Substitutions in a minibinder against a YcdB/YcdC protein

The target is a YcdB/YcdC repeated domain-containing protein from Lactobacillales.

Target sequence: MENTSNVLKGLVEIPNHYELVNELIEQRNKKKVNIIRYQNQGIYLHNGPRIIEVMEGKHLVSFKNLTEIPEGKLLSIERAKALAEKIFHKFNPTYAKGLTFMRIEQQKRSFIDENSVEQTFPVQWIKFAHRNGSYNWVTLGANGKLIEMEIDSRWDYFHGRRQTEMWDNDDWVLAREGKGPQLPSPNALA

Starting binder sequence: MSEELILKIKDKKGTIVEVYYDDEKKKATIKILYPSGKKEEFDLLFEGDVTKETVKEIFEGALKN

Modelled complex:
């Protein structure tokens, strides 16, 4: 926990007044994970500005950082790829050695602010395959701000959808709890 | 020939998954044959340097474990 948080300190700044909302123990890829959520004043706001950390032991395996619209411009493709590689190496150098770059895509991310207004911004999604058969990515916002990190995401080729639990997705969690609809394919069934 | 079958697996339900790899295009093609006879196909492109051996290792990890 502390080792991964120390690595994030140089890459991610926790906003003022962000406090612990909850900490849960769940399963991800049949392994125990600790799910840690931070929001303004520790108050849960669905799809609101948030930080979510999913920890497998002391290793971060899923991360969401949707707190504000990043300032600046997206990095060049080459610089974004290079930064993603450095981030993986910094988080887990042994794991990073098994990664192979696949592709980079420009996508969008959003959150619902405290005024119920959707805030949307461009990101670069940088995908890697690991020799263990998983997919892994870093998502960078403007000026290389770390938005997401995903480790060991597994695809169910037999059903054409993600297999790995989506604990960093609030709507998926609602579906898992029986309080909302399943997300459409190719999202994992909750 | 540019495309080569590198992995073939059958699951408990009789679904067959084949992985083909084209080293010139750095592209893997996954072909799925369901017991019903339904077929599906997906392409995965590697935009960086990759070898057949690395791609085979990735899909062995994905499909056998």
């Amino acid at each position: 926990m502390e080792n991964t948080s120390n690595v994030l300190k140089g890459l991610v700044e926790i906003p003022n007044h962000y406090e612990l909302v909850n900490e849960l123990i769940e399963q991800r890829n049949k392994k125990k994970v600790n799910i840690i959520r931070y929001q303004n004043q520790g108050i849960y706001l669905h799809n609101g500005p948030r930080i979510i950390e999913v920890m497998e032991g002391k290793h971060l395996v899923s991360f969401k950082n949707l707190t504000e619209i990043p300032e600046g411009k997206l990095l060049s493709i080459e610089r974004a790829k290079a930064l993603a590689e450095k981030i993986f190496h910094k988080f887990n150098p042994t794991y990073a050695k098994g990664l192979t770059f696949m592709r980079i895509e420009q996508q969008k991310r959003s959150f619902i602010d405290e005024n119920s207004v959707e805030q949307t911004f461009p990101v670069q999604w940088i995908k890697f395959a690991h020799r263990n058969g998983s997919y892994n990515w870093v998502t960078l916002g403007a000026n290389g701000k770390l938005i997401e990190m995903e480790i060991d995401s597994r695809w169910d080729y037999f059903h054409g959808r993600r297999q790995t639990e989506m604990w960093d997705n609030d709507d998926w969690v609602l579906a898992r709890e029986g309080k909302g609809p399943q997300l459409p394919s190719p999202n994992a069934l909750a | 020939m540019s495309e080569e079958l590198i992995l073939k697996i059958k699951d408990k339900k009789g679904t067959i998954v084949e992985v083909y790899y084209d080293d010139e295009k750095k592209k893997a093609t996954i072909k799925i044959l369901y017991p019903s006879g339904k077929k599906e196909e997906f392409d995965l492109l590697f935009e960086g340097d990759v070898t057949k051996e690395t791609v085979k290792e990735i899909f062995e990890g994905a499909l056998k474990n």

Every structure and binding outcome here comes from prediction, not from measurement.

1. How does the binder variant with L44->V, I58->Q and A62->R compare in affinity with the starting design, our first baseline? Result: It is predicted to fall far short. The original residues touch target M102, A129 and G133, respectively, and the variant cannot be placed reliably. Polar or charged groups may suit this patch poorly, though no single substitution can be blamed.

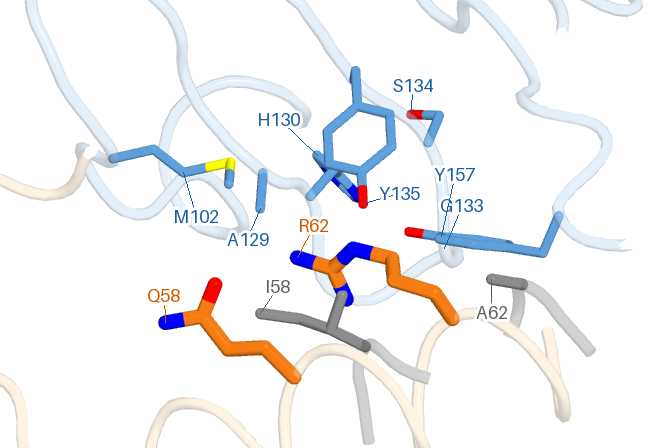
A62->R and I58->Q near target A129, G133 and Y135, with old side chains gray, new ones orange and target residues blue. Only one of the repeated predictions is pictured each time, with dashes for its possible hydrogen bonds; the text goes by what most predictions agree on, which may be fewer bonds.

2. Does F46->K compromise binding? Result: Yes, predicted binding is weaker. Binder F46, on strand 4, rests against target M102, whereas the lysine variant has no dependable docking. A charged chain is probably a poor replacement for an aromatic ring against methionine.

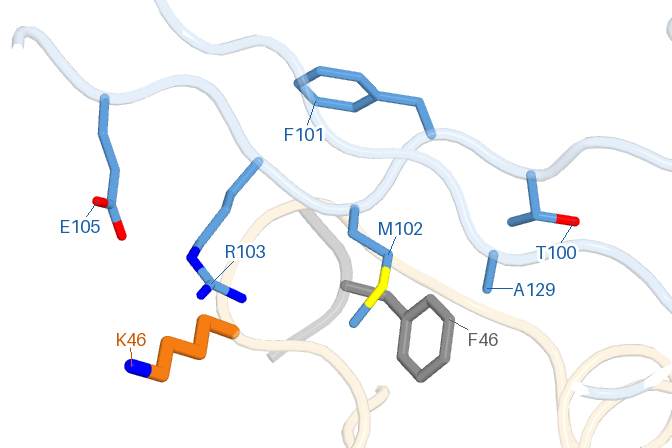
F46->K, overlaid on the baseline pose, near target T100, M102 and R103.

3. Do F46->Q and F59->I make the binder bind better? Result: No, it is expected to bind far worse. The two phenylalanines meet target M102 and Y157, respectively, and without them the binder's placement is uncertain. Losing aromatic surface at two sites is a plausible cause.

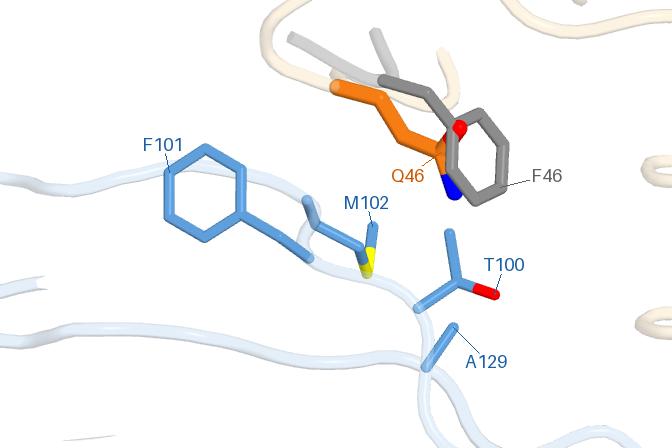
F46->Q near target T100, F101 and M102.

4. How does G61->N compare with the baseline? Result: It outperforms it in predicted affinity and becomes the new baseline. Binder G61, in the helix, only grazes target R131, N132 and G133. Asparagine hydrogen-bonds to the backbone of R131 and lies against N132, so its amide apparently anchors the helix to this target loop.

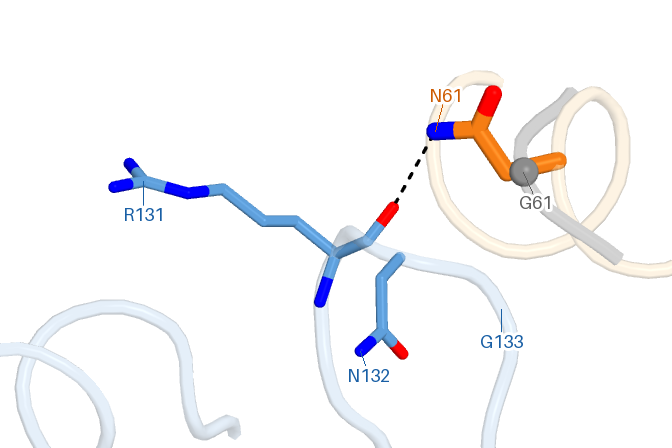
G61->N beside target R131, N132 and G133.

5. Do E57->D and I58->Y compromise binding? Result: Yes, severely, according to the prediction. In the helix, the shorter D57 nearly loses touch with target R131. Binder Y58 keeps target A129, adds G133 and hydrogen-bonds to Y135, while binder G48 gains a backbone hydrogen bond with target F101. These added contacts do not explain the loss, though the bulky ring may fit awkwardly.

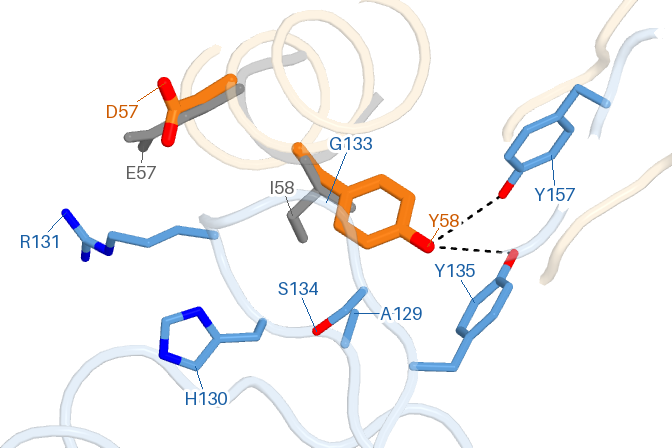
I58->Y and E57->D near target A129, R131 and Y135.

6. Do E57->I, I58->M and N61->S improve binding? Result: No, modelled binding is worse. Binder I57 still touches target R131, and binder S61 preserves the backbone hydrogen bond and the contact with target N132. Methionine extends from target A129 to G133 and Y135. With the old contacts retained, the cause is unclear.

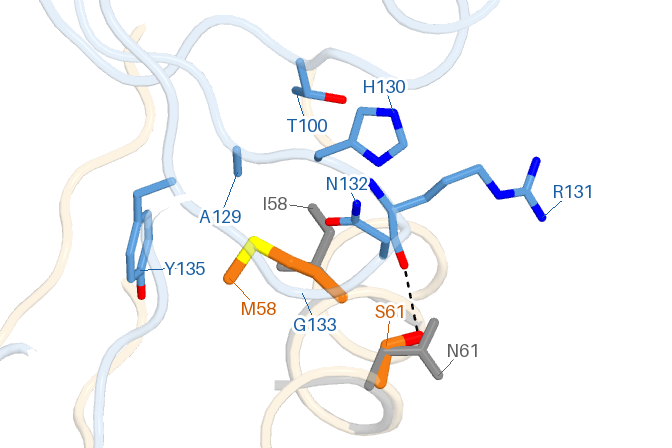
I58->M and N61->S near target A129, R131 and N132.

7. How does the variant with D11->I and I32->V compare with the baseline? Result: Its predicted affinity falls far short. Binder D11, on strand 1, lies against target F158, while I32, on strand 3, just brushes target Y157. No trustworthy arrangement emerges for the variant, and these modest contacts do not account for so large a drop.

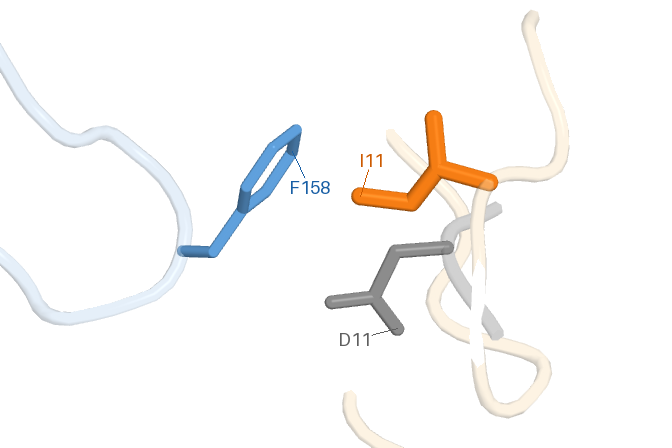
D11->I beside target F158.

8. Do E57->D and N61->Y compromise binding? Result: Yes, computed binding suffers greatly, and the docking becomes uncertain. Binder E57 and N61 both engage the target loop at R131. Shortening one and replacing the other's small amide with a large ring may undo that fit.

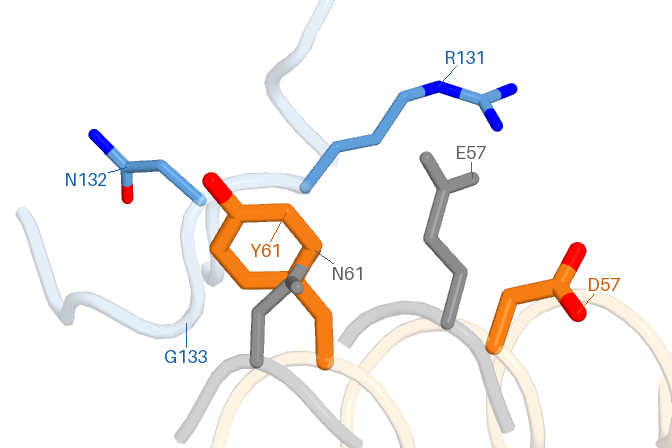
N61->Y and E57->D near target R131, N132 and G133.

9. Do E47->K, F59->D and L63->E make binding stronger? Result: No, it is predicted to be far weaker. Binder E47 touches target F101 and R103 and pairs with the M102 backbone, while binder F59 and L63 cover target Y157. The variant finds no convincing position. Lysine may repel R103, and two acids probably make poor partners for the tyrosine ring.

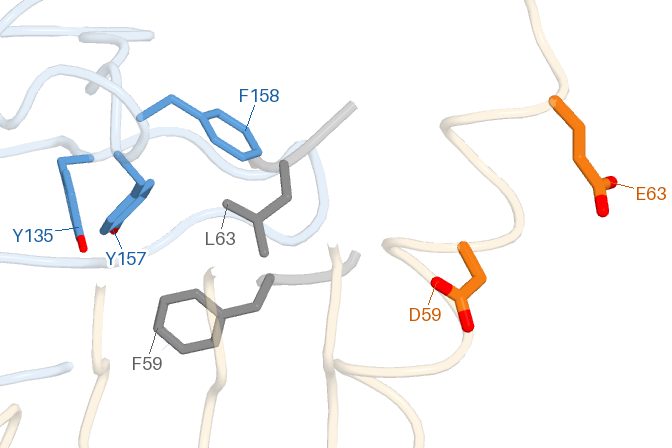
L63->E and F59->D, overlaid on the baseline pose, near target Y135, Y157 and F158.

10. How does the variant with L44->E, E47->Q and L63->T compare with the baseline? Result: It far outperforms it in predicted affinity, and all three substitutions join N61 in the new baseline. Where L44 touches only target M102, E44 also forms salt bridges with R103 and K127 and hydrogen-bonds to Y135. Binder Q47 keeps the backbone pairing with target M102, and T63 stays on target Y157. Binder V17 and A62 also reach Y157, and F42 meets target W155, although E57 leaves target R131. Charge pairing is the likeliest benefit, but this step does not isolate it.

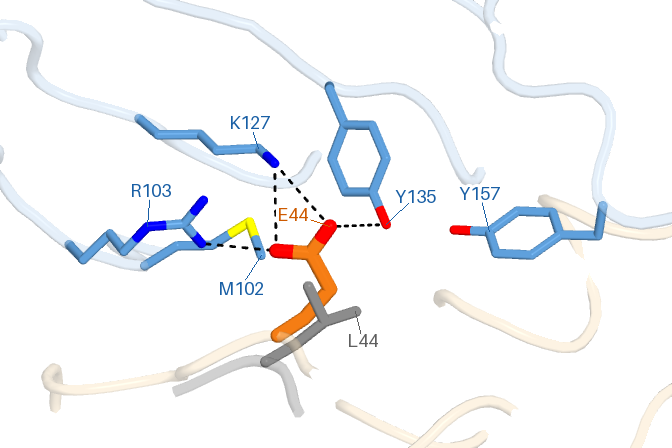
L44->E among target M102, R103, K127 and Y135.

11. Do E44->D and I58->E compromise binding? Result: Yes, predicted binding drops sharply, leaving no reliable model of the complex. Aspartate may be too short to bridge target R103 and K127, while E58 puts a charge where isoleucine meets the nonpolar target A129. Either could be responsible.

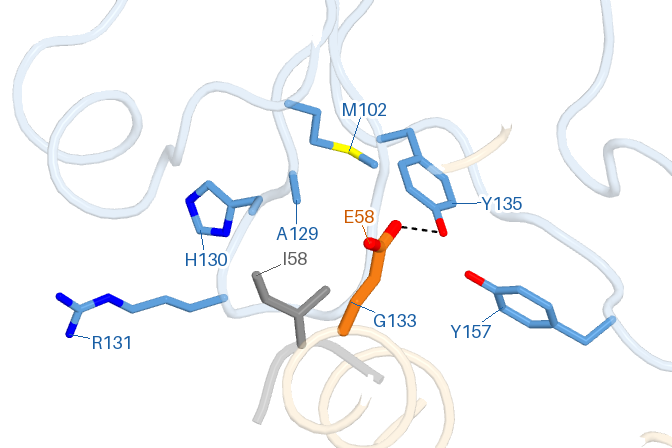
I58->E near target A129, G133 and Y135.

12. Does F46->P make the binder bind better? Result: No, it is modelled to bind far worse. Proline still touches target M102 and adds F101, and binder E57 regains target R131. However, binder E44 loses its hydrogen bond to target Y135, and A62 leaves target Y157. With no backbone NH and restricted geometry, proline probably distorts strand 4.

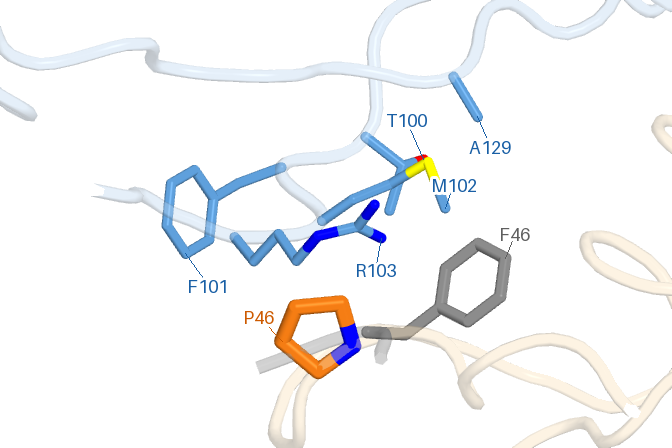
F46->P near target F101, M102 and R103.

13. How does the variant with D11->N, I30->V and F42->Y compare with the baseline? Result: It matches it closely in predicted affinity and is not carried forward. Binder N11 and V30 retain target F158 and Y157, respectively. Y42 adds a hydrogen bond to target W155 but leaves Y157. Binder Q47 gains target R103, while E44 loses its hydrogen bond to target Y135, so small gains and losses may cancel.

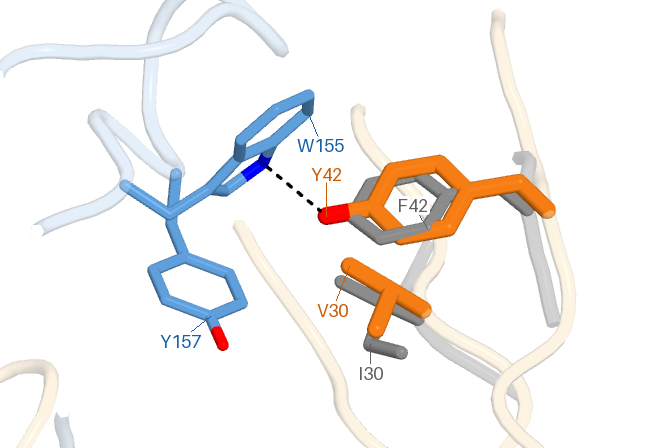
F42->Y and I30->V beside target W155 and Y157.

14. Do I9->F, E44->L and Q47->E compromise binding? Result: Yes, expected binding is far weaker. Binder F9 stays on target F158, and E47 regains target F101 and R103. Leucine keeps only target M102, giving up the salt bridges and Y135, and binder A62 and T63 leave target Y157. This supports a central role for E44, though the other substitutions may contribute.

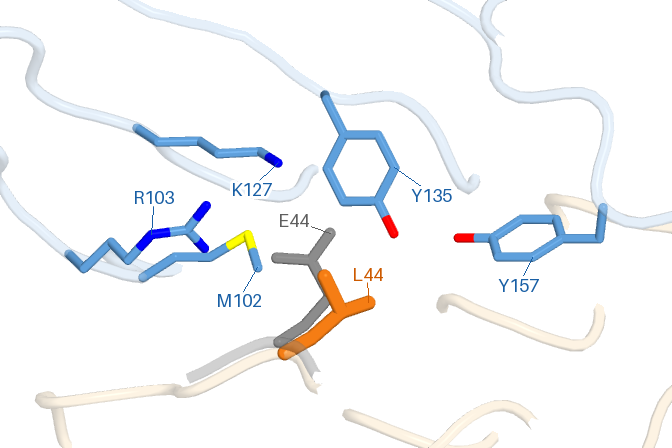
E44->L among target M102, R103, K127 and Y135.

15. Does I58->D improve binding? Result: No, predicted binding is far worse. Isoleucine sits against target A129, whereas aspartate only skims that area. Binder E44 also loses its hydrogen bond to target Y135, and A62 parts from target Y157. Made alone, this substitution suggests that the site needs nonpolar packing that a short acid cannot supply.

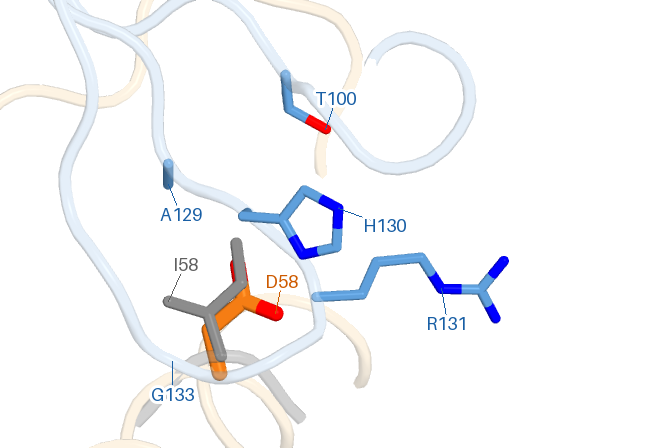
I58->D near target A129, H130, R131 and G133.

16. How does the variant with F59->Y and T63->D compare with the baseline? Result: Their predicted affinities match closely, so the baseline stays. Y59 keeps target Y157 and hydrogen-bonds to Y135, while binder Q47 and N65 pick up target R103 and R154. D63 makes no lasting contact, and binder A62 leaves Y157, which may offset those gains.

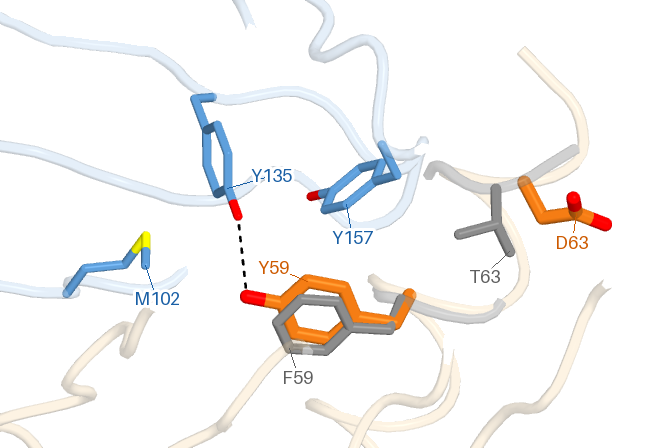
F59->Y and T63->D near target M102, Y135 and Y157.

17. Does I9->V compromise binding? Result: No, modelled binding is about the same, and the baseline keeps I9. Valine still reaches target F158 from strand 1, so a smaller branched side chain seems sufficient. Binder F42 loses target W155 at no evident cost.

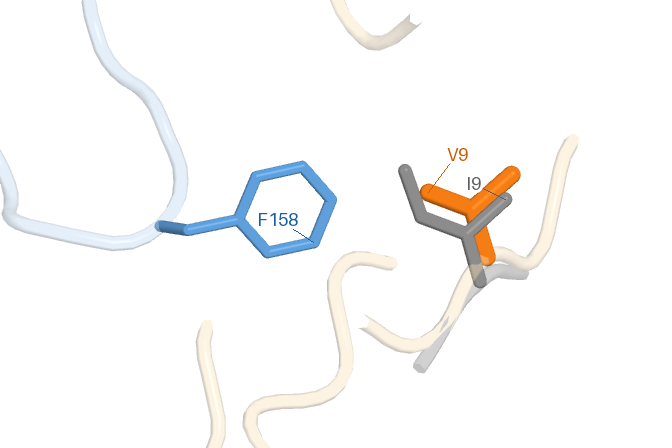
I9->V beside target F158.

18. Do F59->Y and A62->M make the binder bind better? Result: Yes, predicted binding goes up, and both are kept. Y59 trades target Y157 for a hydrogen bond to Y135. M62 retains alanine's contacts with target G133 and Y157 and adds S134 and Y135. Binder I32, F42 and F46 gain target Y157, G160 and T100, respectively, while E44 loses its Y135 hydrogen bond and T63 leaves Y157. Flexible methionine plausibly fills spare room, but neither substitution is tested alone.

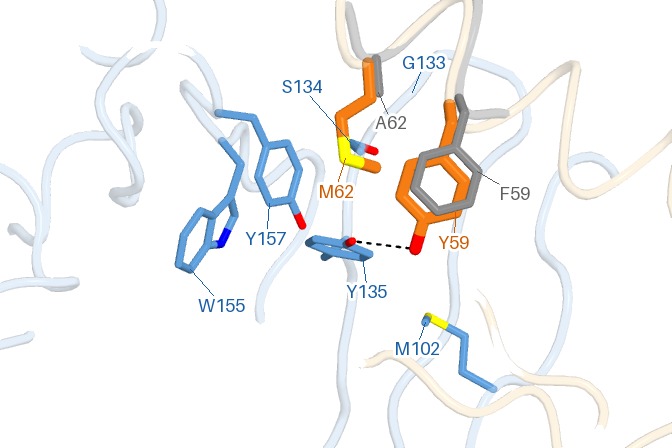
A62->M and F59->Y near target G133, S134, Y135 and Y157.

The best design overall carries L44->E, E47->Q, F59->Y, G61->N, A62->M and L63->T. It is predicted to bind far better than the start, with a confidently modelled interface.

Final binder sequence: MSEELILKIKDKKGTIVEVYYDDEKKKATIKILYPSGKKEEFDELFQGDVTKETVKEIYENMTKN

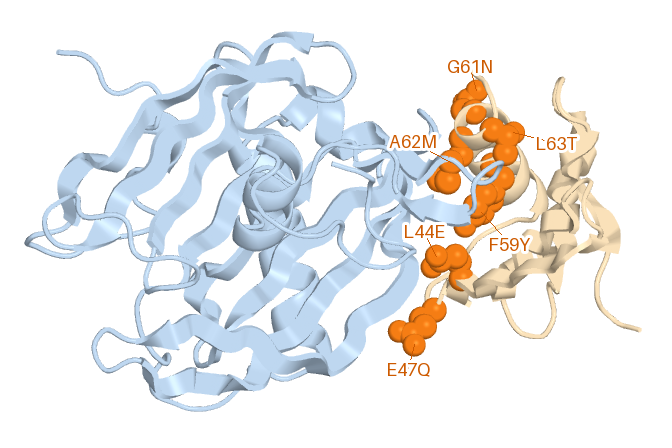
The whole final complex, with the target pale blue, the binder pale orange and side chains that differ from the start as orange spheres.

On the binder's strand 4, the predictions favor glutamate at 44, facing target R103 and K127, and phenylalanine at 46, against target M102. Binder residue 47 pairs with the M102 backbone as either glutamate or glutamine. In the helix, they favor isoleucine at 58 on target A129, asparagine at 61 for the target R131 backbone, and tyrosine at 59 together with methionine at 62 around target Y135. The binder's strands cover target Y157 and F158 and tolerate conservative substitutions at 9, 11, 30 and 42.

The clearest things to avoid are lysine or proline at binder position 46 and aspartate at 58. Every other replacement of I58, the removal of E44, and paired acids at 59 and 63 also fare poorly in the predictions, though only in combinations. Extra contacts alone do not guarantee stronger predicted binding.